# Varying a minibinder against cingulin

The target is cingulin, from Streptococcus.

Target sequence: MGKLDSNEDKLSNSKRDLEKLEDDYHHKTMAISNKFFELEDKRTEFETMLQETYEATSYNLRQDENINEESFMTMNHIIDAFQSDFDTEYTKEKRRLTALEEETNQKYSKKRQLLEEKIDHLMSERRDYGNPW

Starting binder: MSDEEADSFIDRLLDLAEEGKKGKGALSPEFRELLREAKEEAPPDATPAEIITKAVLSKADSS

Predicted structure:
């Protein structure tokens, strides 16, 4: 196989690899974006459920004729503890997703740069070999 | 929200408290025990509010 034919095969394969890299990157970034939306949806759901729980529990306690301030303080402690534990886990997951996104972008940028440099080199070689014009 | 999601919510919160056993979770062992007992005694379809109400009232009755 001649140098021009081998060069054209490498160019075709490299352009196909670049297309595949773009598709893989779009798939990964969409998956990460979906996880960010899912996390924010869970946060909204948690905040809504916790507020509704607080209001319903407060109502139930006020219906008890022997209820006192200590009972409301116990409820508040439980609610605050749940909020605190959720905020901790939310922050951890948000940081994990952010790191994953940064890693995905960095790997893509490096792979794309290497492929573009390979294509540019092969295009330069093709000009030297195949076009007397 | 479904009853199944409400049950999962309480279980997830109790699991978070268990993971923080050595000073990491904000919920005290006393309150974790009260909530666990209230959930065990509650009907399968009890809301989180009903479970917490039961736990708070159970603590008051221990006097």
């Amino acid at each position: 196989m001649g140098k021009l034919d081998s060069n054209e095969d490498k160019l075709s394969n490299s352009k196909r690899d670049l297309e595949k890299l773009e598709d893989d990157y779009h798939h990964k970034t969409m998956a990460i974006s979906n996880k960010f939306f899912e996390l924010e949806d869970k946060r909204t759901e948690f905040e809504t459920m916790l507020q509704e729980t607080y209001e319903a529990t407060s109502y139930n306690l006020r219906q008890d004729e022997n209820i006192n301030e200590e009972s409301f303080m116990t409820m508040n402690h439980i609610i605050d503890a749940f909020q605190s534990d959720f905020d901790t886990e939310y922050t951890k997951e948000k940081r994990r997703l952010t790191a994953l996104e940064e890693e995905t972008n960095q790997k893509y940028s490096k792979k794309r740069q290497l492929l573009e440099e390979k294509i540019d080199h092969l295009m330069s070689e093709r000009r030297d070999y195949g076009n007397p014009w | 929200m479904s009853d199944e999601e409400a049950d999962s919510f309480i279980d997830r919160l109790l699991d978070l408290a268990e993971e923080g056993k050595k000073g990491k979770g904000a919920l005290s062992p006393e309150f974790r025990e009260l909530l666990r007992e209230a959930k065990e005694e509650a009907p399968p379809d009890a809301t989180p509010a009903e479970i917490i109400t039961k736990a708070v009232l159970s603590k008051a009755d221990s006097s």

All structures and binding effects described here are computed predictions, not measurements.

## Phe31→Val/Pro48→Asp/Lys59→Phe

The predicted binding change for Phe31→Val/Pro48→Asp/Lys59→Phe is a large decrease from the template, meaning the best design so far, here the starting binder. In the template, Phe31 rests against target Thr74, His77 and Ile78, Pro48 meets target Thr53, and Lys59 grazes target Glu70 and Thr74. The variant cannot be placed reliably, so lost aromatic packing is only one possible cause.

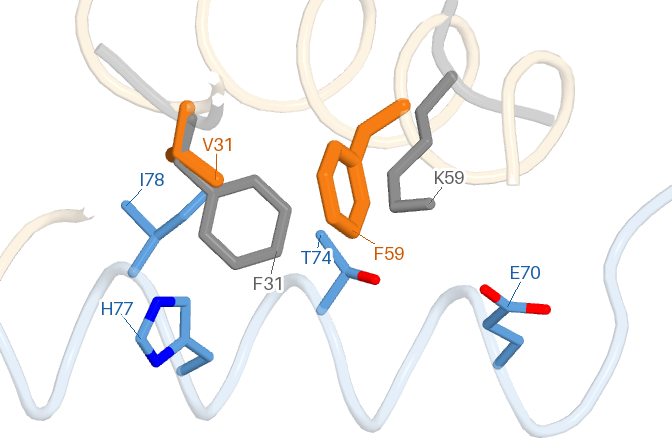
Phe31→Val/Lys59→Phe, with old side chains gray, new ones orange, and target Glu70, Thr74, His77 and Ile78 blue. Here and below, any dashes link polar atoms that lie close in one sampled model; only those that persist from model to model count as bonds in the text.

## Ala26→Gly/Leu27→Met

Carrying Ala26→Gly/Leu27→Met, the binder is predicted to bind less well than the template. Met27 keeps leucine's contacts with target Ile78, Ala81 and Phe82. Gly26 retains a backbone hydrogen bond to target Asp85 but loses alanine's packing against Ala81, and may also loosen this binder loop.

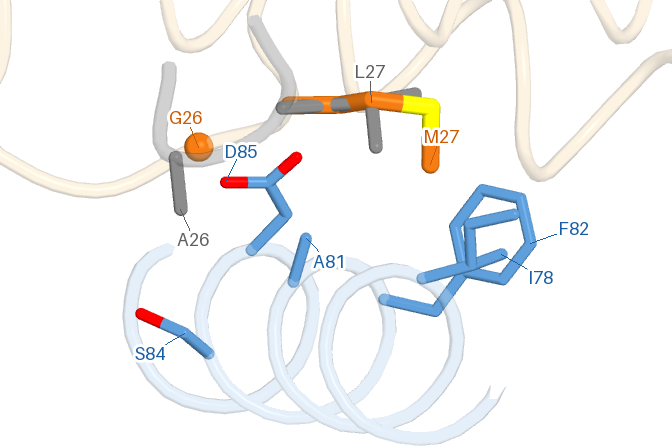
Ala26→Gly/Leu27→Met beside target Ile78, Ala81, Phe82 and Asp85.

## Leu13→Ser/Leu16→Phe/Val56→Glu

The Leu13→Ser/Leu16→Phe/Val56→Glu variant is expected to bind far less avidly than the template. Originally, Leu13 touches target Phe82, Leu16 meets target Asp85 and Glu89, and Val56 nestles among target Leu61, Ser71, Thr74 and Met75. Burying glutamate's charge there could be costly, but no dependable complex emerges to show it.

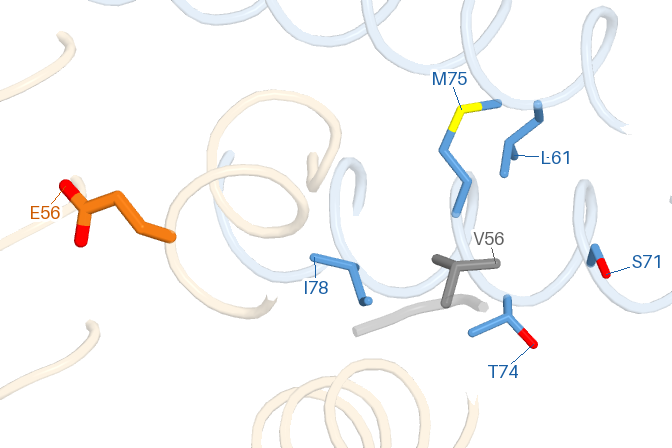
Val56→Glu laid onto the template's pose, among target Leu61, Ser71, Thr74 and Met75.

## Leu13→Phe/Ala17→Arg/Leu57→Ala

For Leu13→Phe/Ala17→Arg/Leu57→Ala, the computed change in binding is essentially none, so the template stays. Phe13 reaches target Phe46 as well as Phe82, and Arg17 forms a salt bridge with target Asp85. Ala57, however, gives up leucine's packing against target Leu61 and Asp64. Gains and losses may cancel.

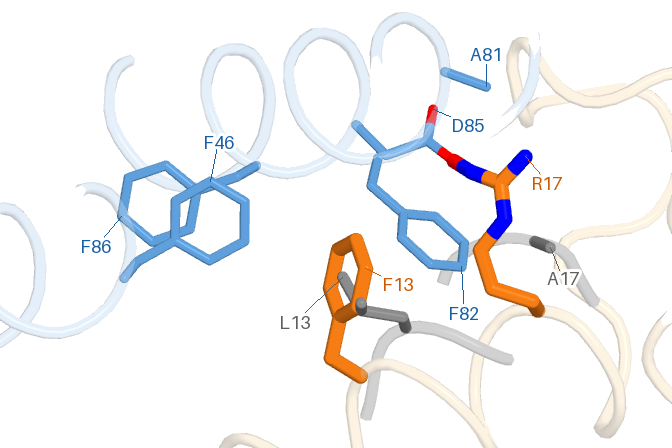
Leu13→Phe/Ala17→Arg near target Phe46, Phe82 and Asp85.

## Pro48→Gln/Ala49→Met

With Pro48→Gln/Ala49→Met, modelled binding is severely impaired relative to the template. Both original residues, early in the binder's third helix, lie against target Thr53, with Ala49 also touching target Ala56. Longer side chains may not fit, although the variant's placement is too uncertain to tell.

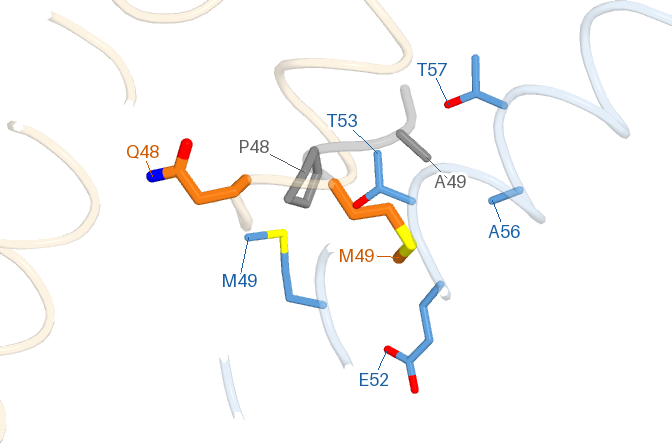
Pro48→Gln/Ala49→Met facing target Thr53, Ala56 and Thr57.

## Leu16→Met/Ala49→Val

The Leu16→Met/Ala49→Val variant is predicted to bind much more weakly than the template. Again, no trustworthy arrangement is found. Branched valine may crowd target Thr53 and Ala56, or methionine may poorly replace Leu16 against target Asp85 and Glu89.

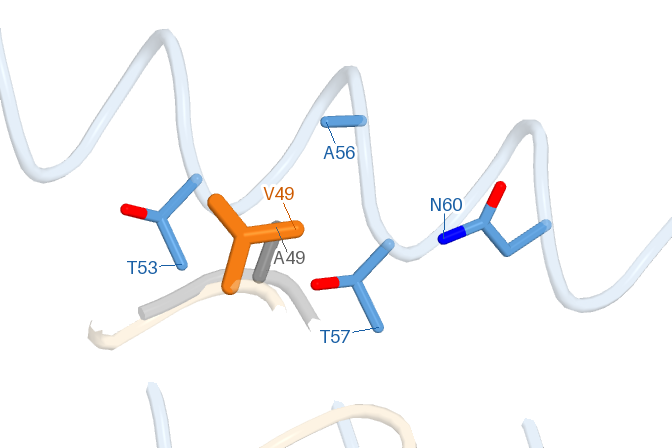
Ala49→Val beside target Thr53, Ala56, Thr57 and Asn60.

## Val56→Leu/Ala60→His

The expected effect of Val56→Leu/Ala60→His is a large decrease in binding. In the template, Val56 is already surrounded by target side chains, while Ala60 just brushes target Ser71. Extra bulk might push the binder's third helix away, but the new contacts cannot be assigned.

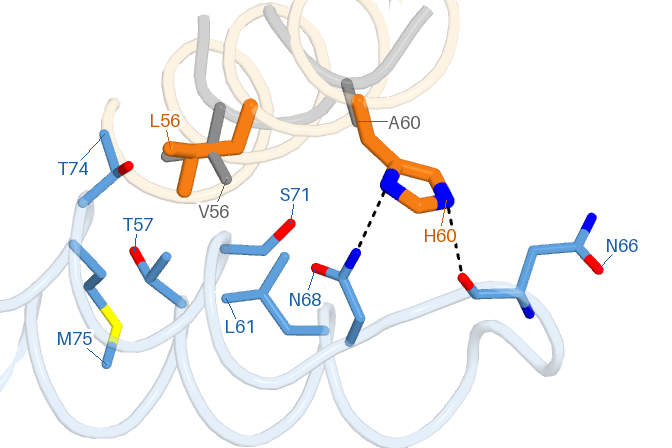
Val56→Leu/Ala60→His near target Leu61, Asn66, Ser71 and Met75.

## Leu13→Gln/Ala26→Ser

Carrying Leu13→Gln/Ala26→Ser, the binder is greatly improved in predicted binding and becomes the new template. Where leucine touched only target Phe82, Gln13 packs against Phe46 too and hydrogen-bonds to the Phe82 backbone. Glutamine plausibly suits this spot by combining a nonpolar stem with a polar tip.

Ser26 only skims target Ala81 and Asp85, but neighbouring Leu27 now makes the backbone hydrogen bond to Asp85. Binder Phe9 and Ile10 also gain contact with target Phe82. Neither replacement can be credited alone.

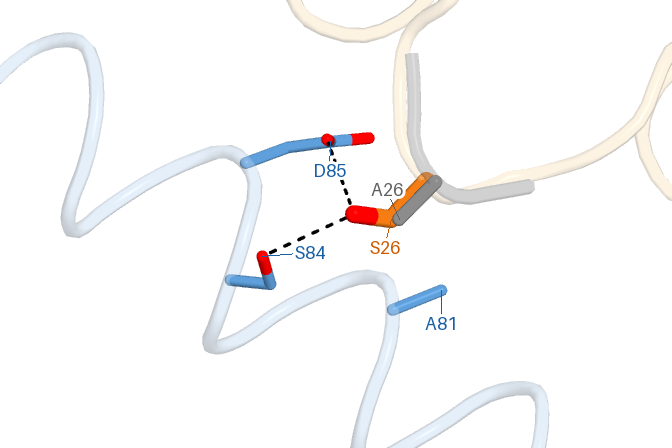
Ala26→Ser beside target Ala81, Ser84 and Asp85.

## Phe31→Met/Ala49→Glu/Glu50→Gln

The Phe31→Met/Ala49→Glu/Glu50→Gln variant is expected to bind less avidly than the new template. Met31 trades target His77 for Ile78, Glu49 keeps alanine's contacts, and Gln50 loses a faint touch on target Asn60. The cost may arise elsewhere: binder Leu27 loses its hydrogen bond, and Leu57 its packing against target Leu61 and Asp64.

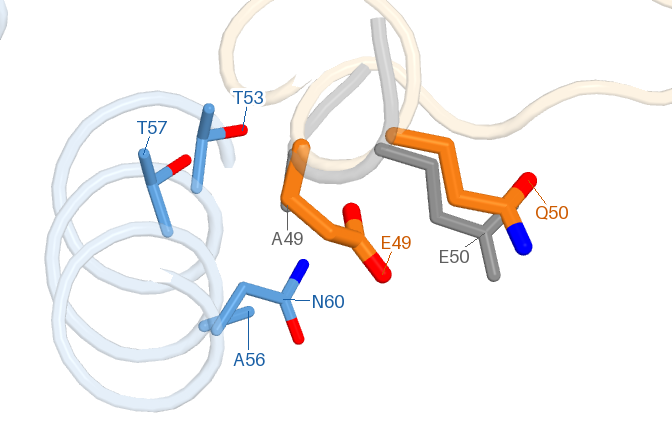
Ala49→Glu/Glu50→Gln facing target Ala56, Thr57 and Asn60.

## Ala17→Tyr/Ala60→Gln

The modelled binding change for Ala17→Tyr/Ala60→Gln is a decrease. Both alanines hardly reach the target, whereas Tyr17 hydrogen-bonds to target Asp85, and Gln60 to target Ser71 and the Asn66 backbone. Yet binder Gln13 and Leu27 lose their hydrogen bonds, suggesting that new bonds need not repay those displaced.

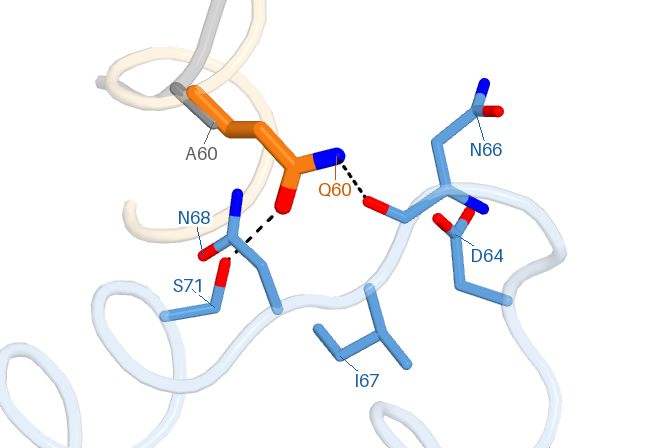
Ala60→Gln near target Asn66, Ile67, Asn68 and Ser71.

## Ile10→Phe/Ala17→Tyr

With Ile10→Phe/Ala17→Tyr, predicted binding falls far below the template's. Phe10 extends beyond target Phe82 to Phe46 and Leu50, and Tyr17 engages target Phe82 and Asp85. The binder shifts, and its Phe9 leaves target Met49, Leu50 and Phe82. The added rings may compete for an already occupied surface.

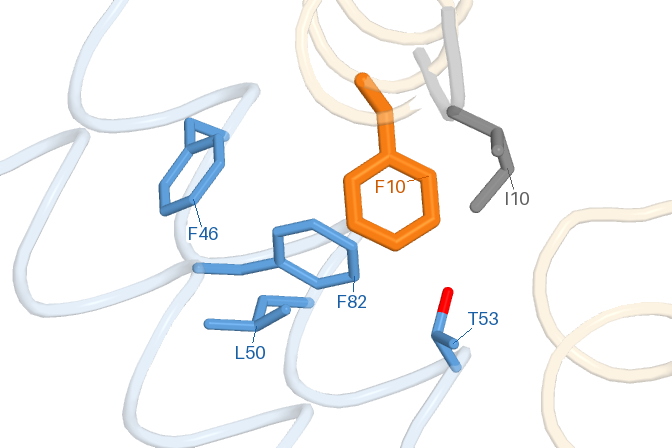
Ile10→Phe near target Phe46, Leu50 and Phe82, with the old binder laid onto the new pose.

## Ala17→Tyr/Arg36→Ile/Ala60→Gln

The Ala17→Tyr/Arg36→Ile/Ala60→Gln variant is computed to bind less tightly than the template. Gln60 again bonds to target Asn66 and Ser71, while Tyr17 makes no lasting contact, nor does either residue at binder position 36. The Gln13 and Leu27 hydrogen bonds vanish again, which may explain the decline.

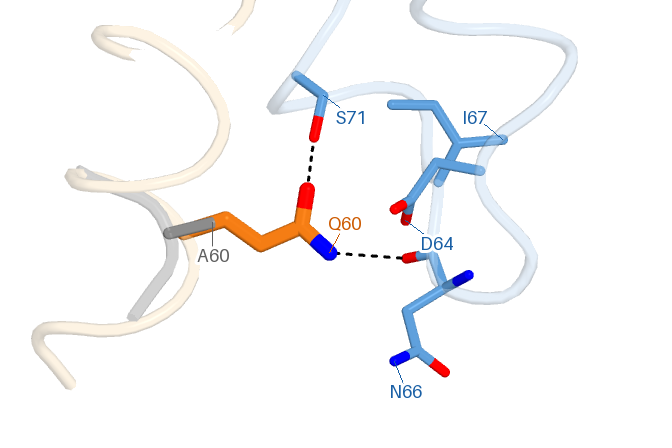
Ala60→Gln beside target Asp64, Asn66, Ile67 and Ser71.

## Ser8→Ala/Ala60→Gln

For Ser8→Ala/Ala60→Gln, the predicted binding change is negligible, and the template is kept. Binder position 8 stays out of steady contact, and Gln60 makes the same bonds as before, now with those of Gln13 and Leu27 intact. This implicates Tyr17 in the earlier losses.

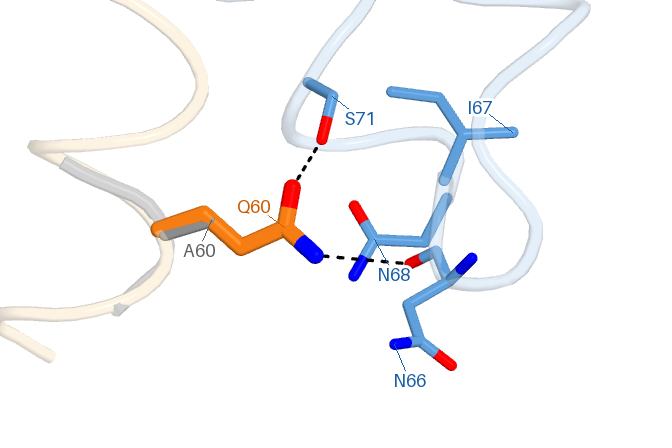
Ala60→Gln facing target Asn66, Asn68 and Ser71.

## Glu5→Arg/Ala17→Tyr/Ile52→Val

Carrying Glu5→Arg/Ala17→Tyr/Ile52→Val, the binder is impaired in modelled binding relative to the template. Arg5 gains a salt bridge with target Glu45, and Val52 preserves isoleucine's contacts with target Thr57 and Ile78. Tyr17 finds no stable partner, and the renewed loss of the Gln13 and Leu27 hydrogen bonds probably outweighs the bridge.

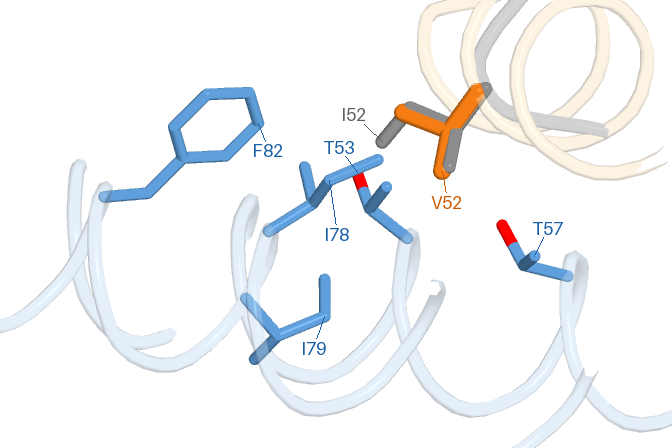
Ile52→Val near target Thr57, Ile78 and Phe82.

## Phe9→Met/Glu50→Leu

The Phe9→Met/Glu50→Leu variant is expected to bind less avidly than the template. Met9 keeps the ring's partners, target Phe46, Met49, Leu50 and Phe82, and adds Thr53, while binder Leu50 makes no persistent contact. Binder Gln13 loses its hydrogen bond, and Leu16 and Leu27 some packing, so a rigid ring may brace the interface better.

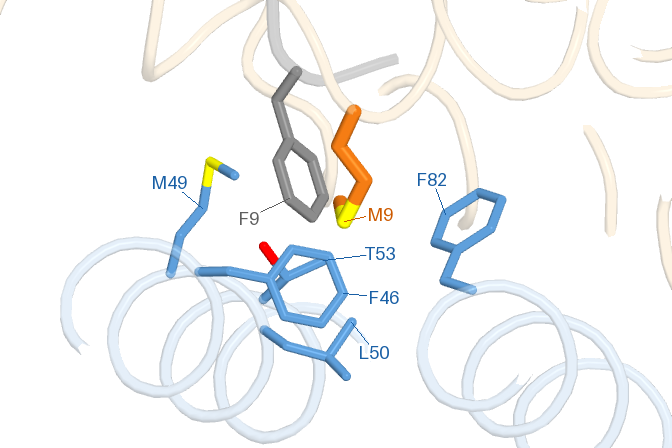
Phe9→Met among target Phe46, Met49, Leu50 and Phe82.

## Gln13→Leu/Ala49→Ser/Lys54→Ala

The computed binding change for Gln13→Leu/Ala49→Ser/Lys54→Ala is a large decrease. Ser49 adds contact with target Thr53, and binder position 54 remains uninvolved. Leucine's side chain cannot hydrogen-bond to target Phe82; binder Phe9 and Ile10 also leave that residue, and Leu27 loses its bond. This reversal of earlier gains points to Gln13, without isolating it.

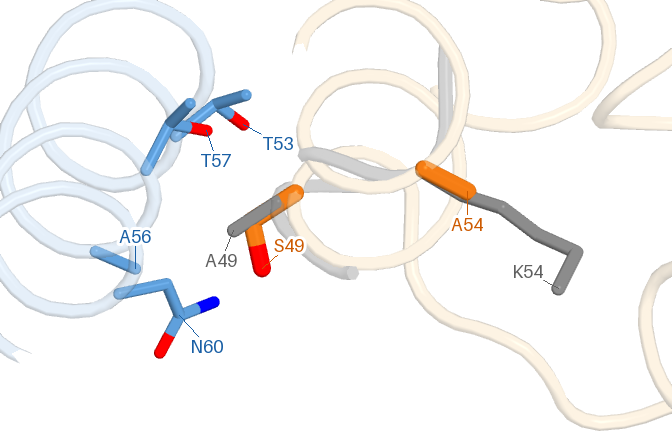
Ala49→Ser/Lys54→Ala with target Thr53, Ala56, Thr57 and Asn60.

## Glu5→Arg/Leu57→Lys/Ala60→Gln

With Glu5→Arg/Leu57→Lys/Ala60→Gln, the binder is improved in predicted binding and becomes the template. Lys57 exchanges leucine's contact with target Leu61 for Ile67 and forms a salt bridge with target Asp64. Gln60 packs against target Ile67 and Asn68 and hydrogen-bonds to Ser71 and the Asn66 and Asn68 backbones. Arg5 has no stable partner. Since Gln60 brought no evident gain earlier, it may work together with Lys57 to hold this target loop.

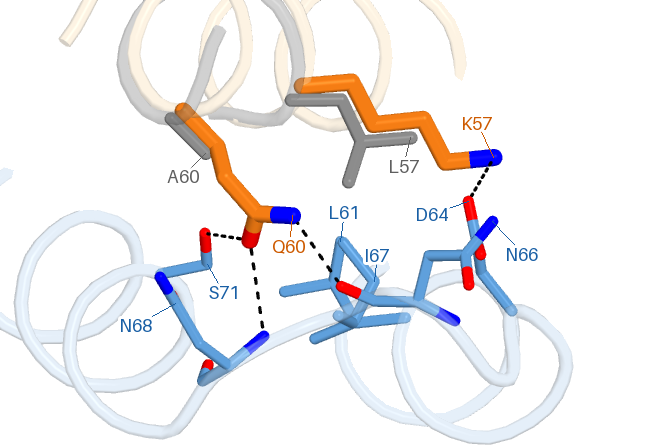
Leu57→Lys/Ala60→Gln beside target Asp64, Asn66, Ile67, Asn68 and Ser71.

## Phe9→Ile/Ala17→Tyr

The Phe9→Ile/Ala17→Tyr variant is predicted to bind more weakly than this template. Ile9 no longer reaches target Leu50, and Tyr17 makes no lasting contact. Binder Gln13 switches its hydrogen bond from the target's Phe82 backbone to Asp85, and Leu16 leaves target Phe86 and Glu89. A new salt bridge between binder Lys59 and target Glu70 apparently does not compensate.

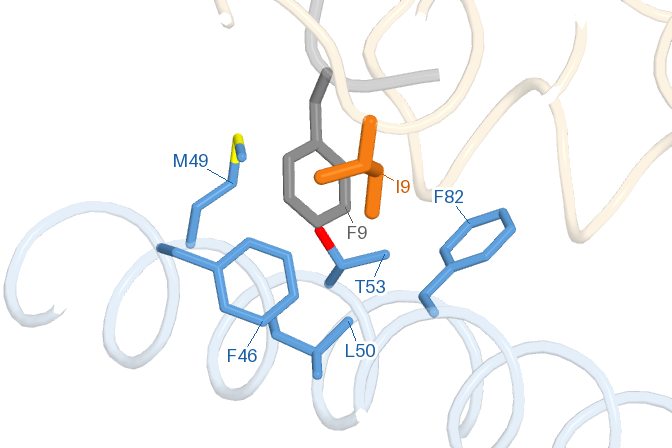
Phe9→Ile among target Phe46, Met49, Leu50 and Phe82.

## What the predictions favor

The best design carries Glu5→Arg/Leu13→Gln/Ala26→Ser/Leu57→Lys/Ala60→Gln and is predicted to bind far better than the starting binder.

Final sequence: MSDERADSFIDRQLDLAEEGKKGKGSLSPEFRELLREAKEEAPPDATPAEIITKAVKSKQDSS

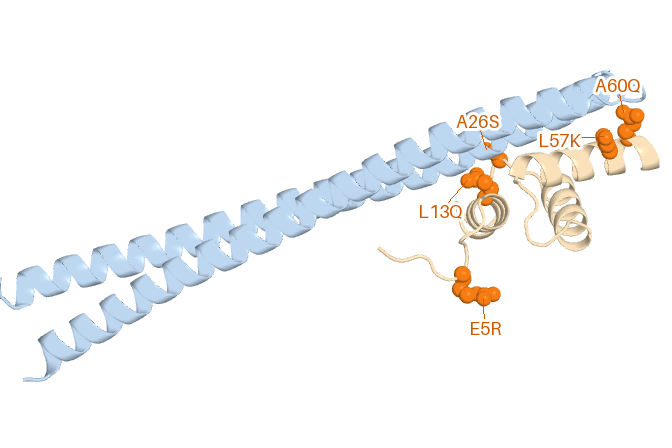
The final complex, with the target pale blue, the binder pale orange and the replaced side chains as orange spheres.

Around target Phe82, the predictions favor an aromatic ring at binder position 9, aliphatic residues at 10 and 27, and glutamine at 13 to pack while bonding to the target backbone. Nearby, binder Ser26 and the Leu27 backbone hydrogen-bond to target Asp85, while Leu16 and Phe31 extend the packing along that target helix.

On the binder's third helix, they favor compact Pro48, Ala49 and Val56, followed by positively charged Lys57 and polar Gln60 facing the target loop from Asp64 to Asn68.

They disfavor tyrosine at binder position 17 and, more tentatively because replacements came in groups, added bulk at 10, 49 or 56, or a charge at 56. Above all, extra contacts appear not to help when they cost the hydrogen bond between binder Gln13 and the target's Phe82 backbone.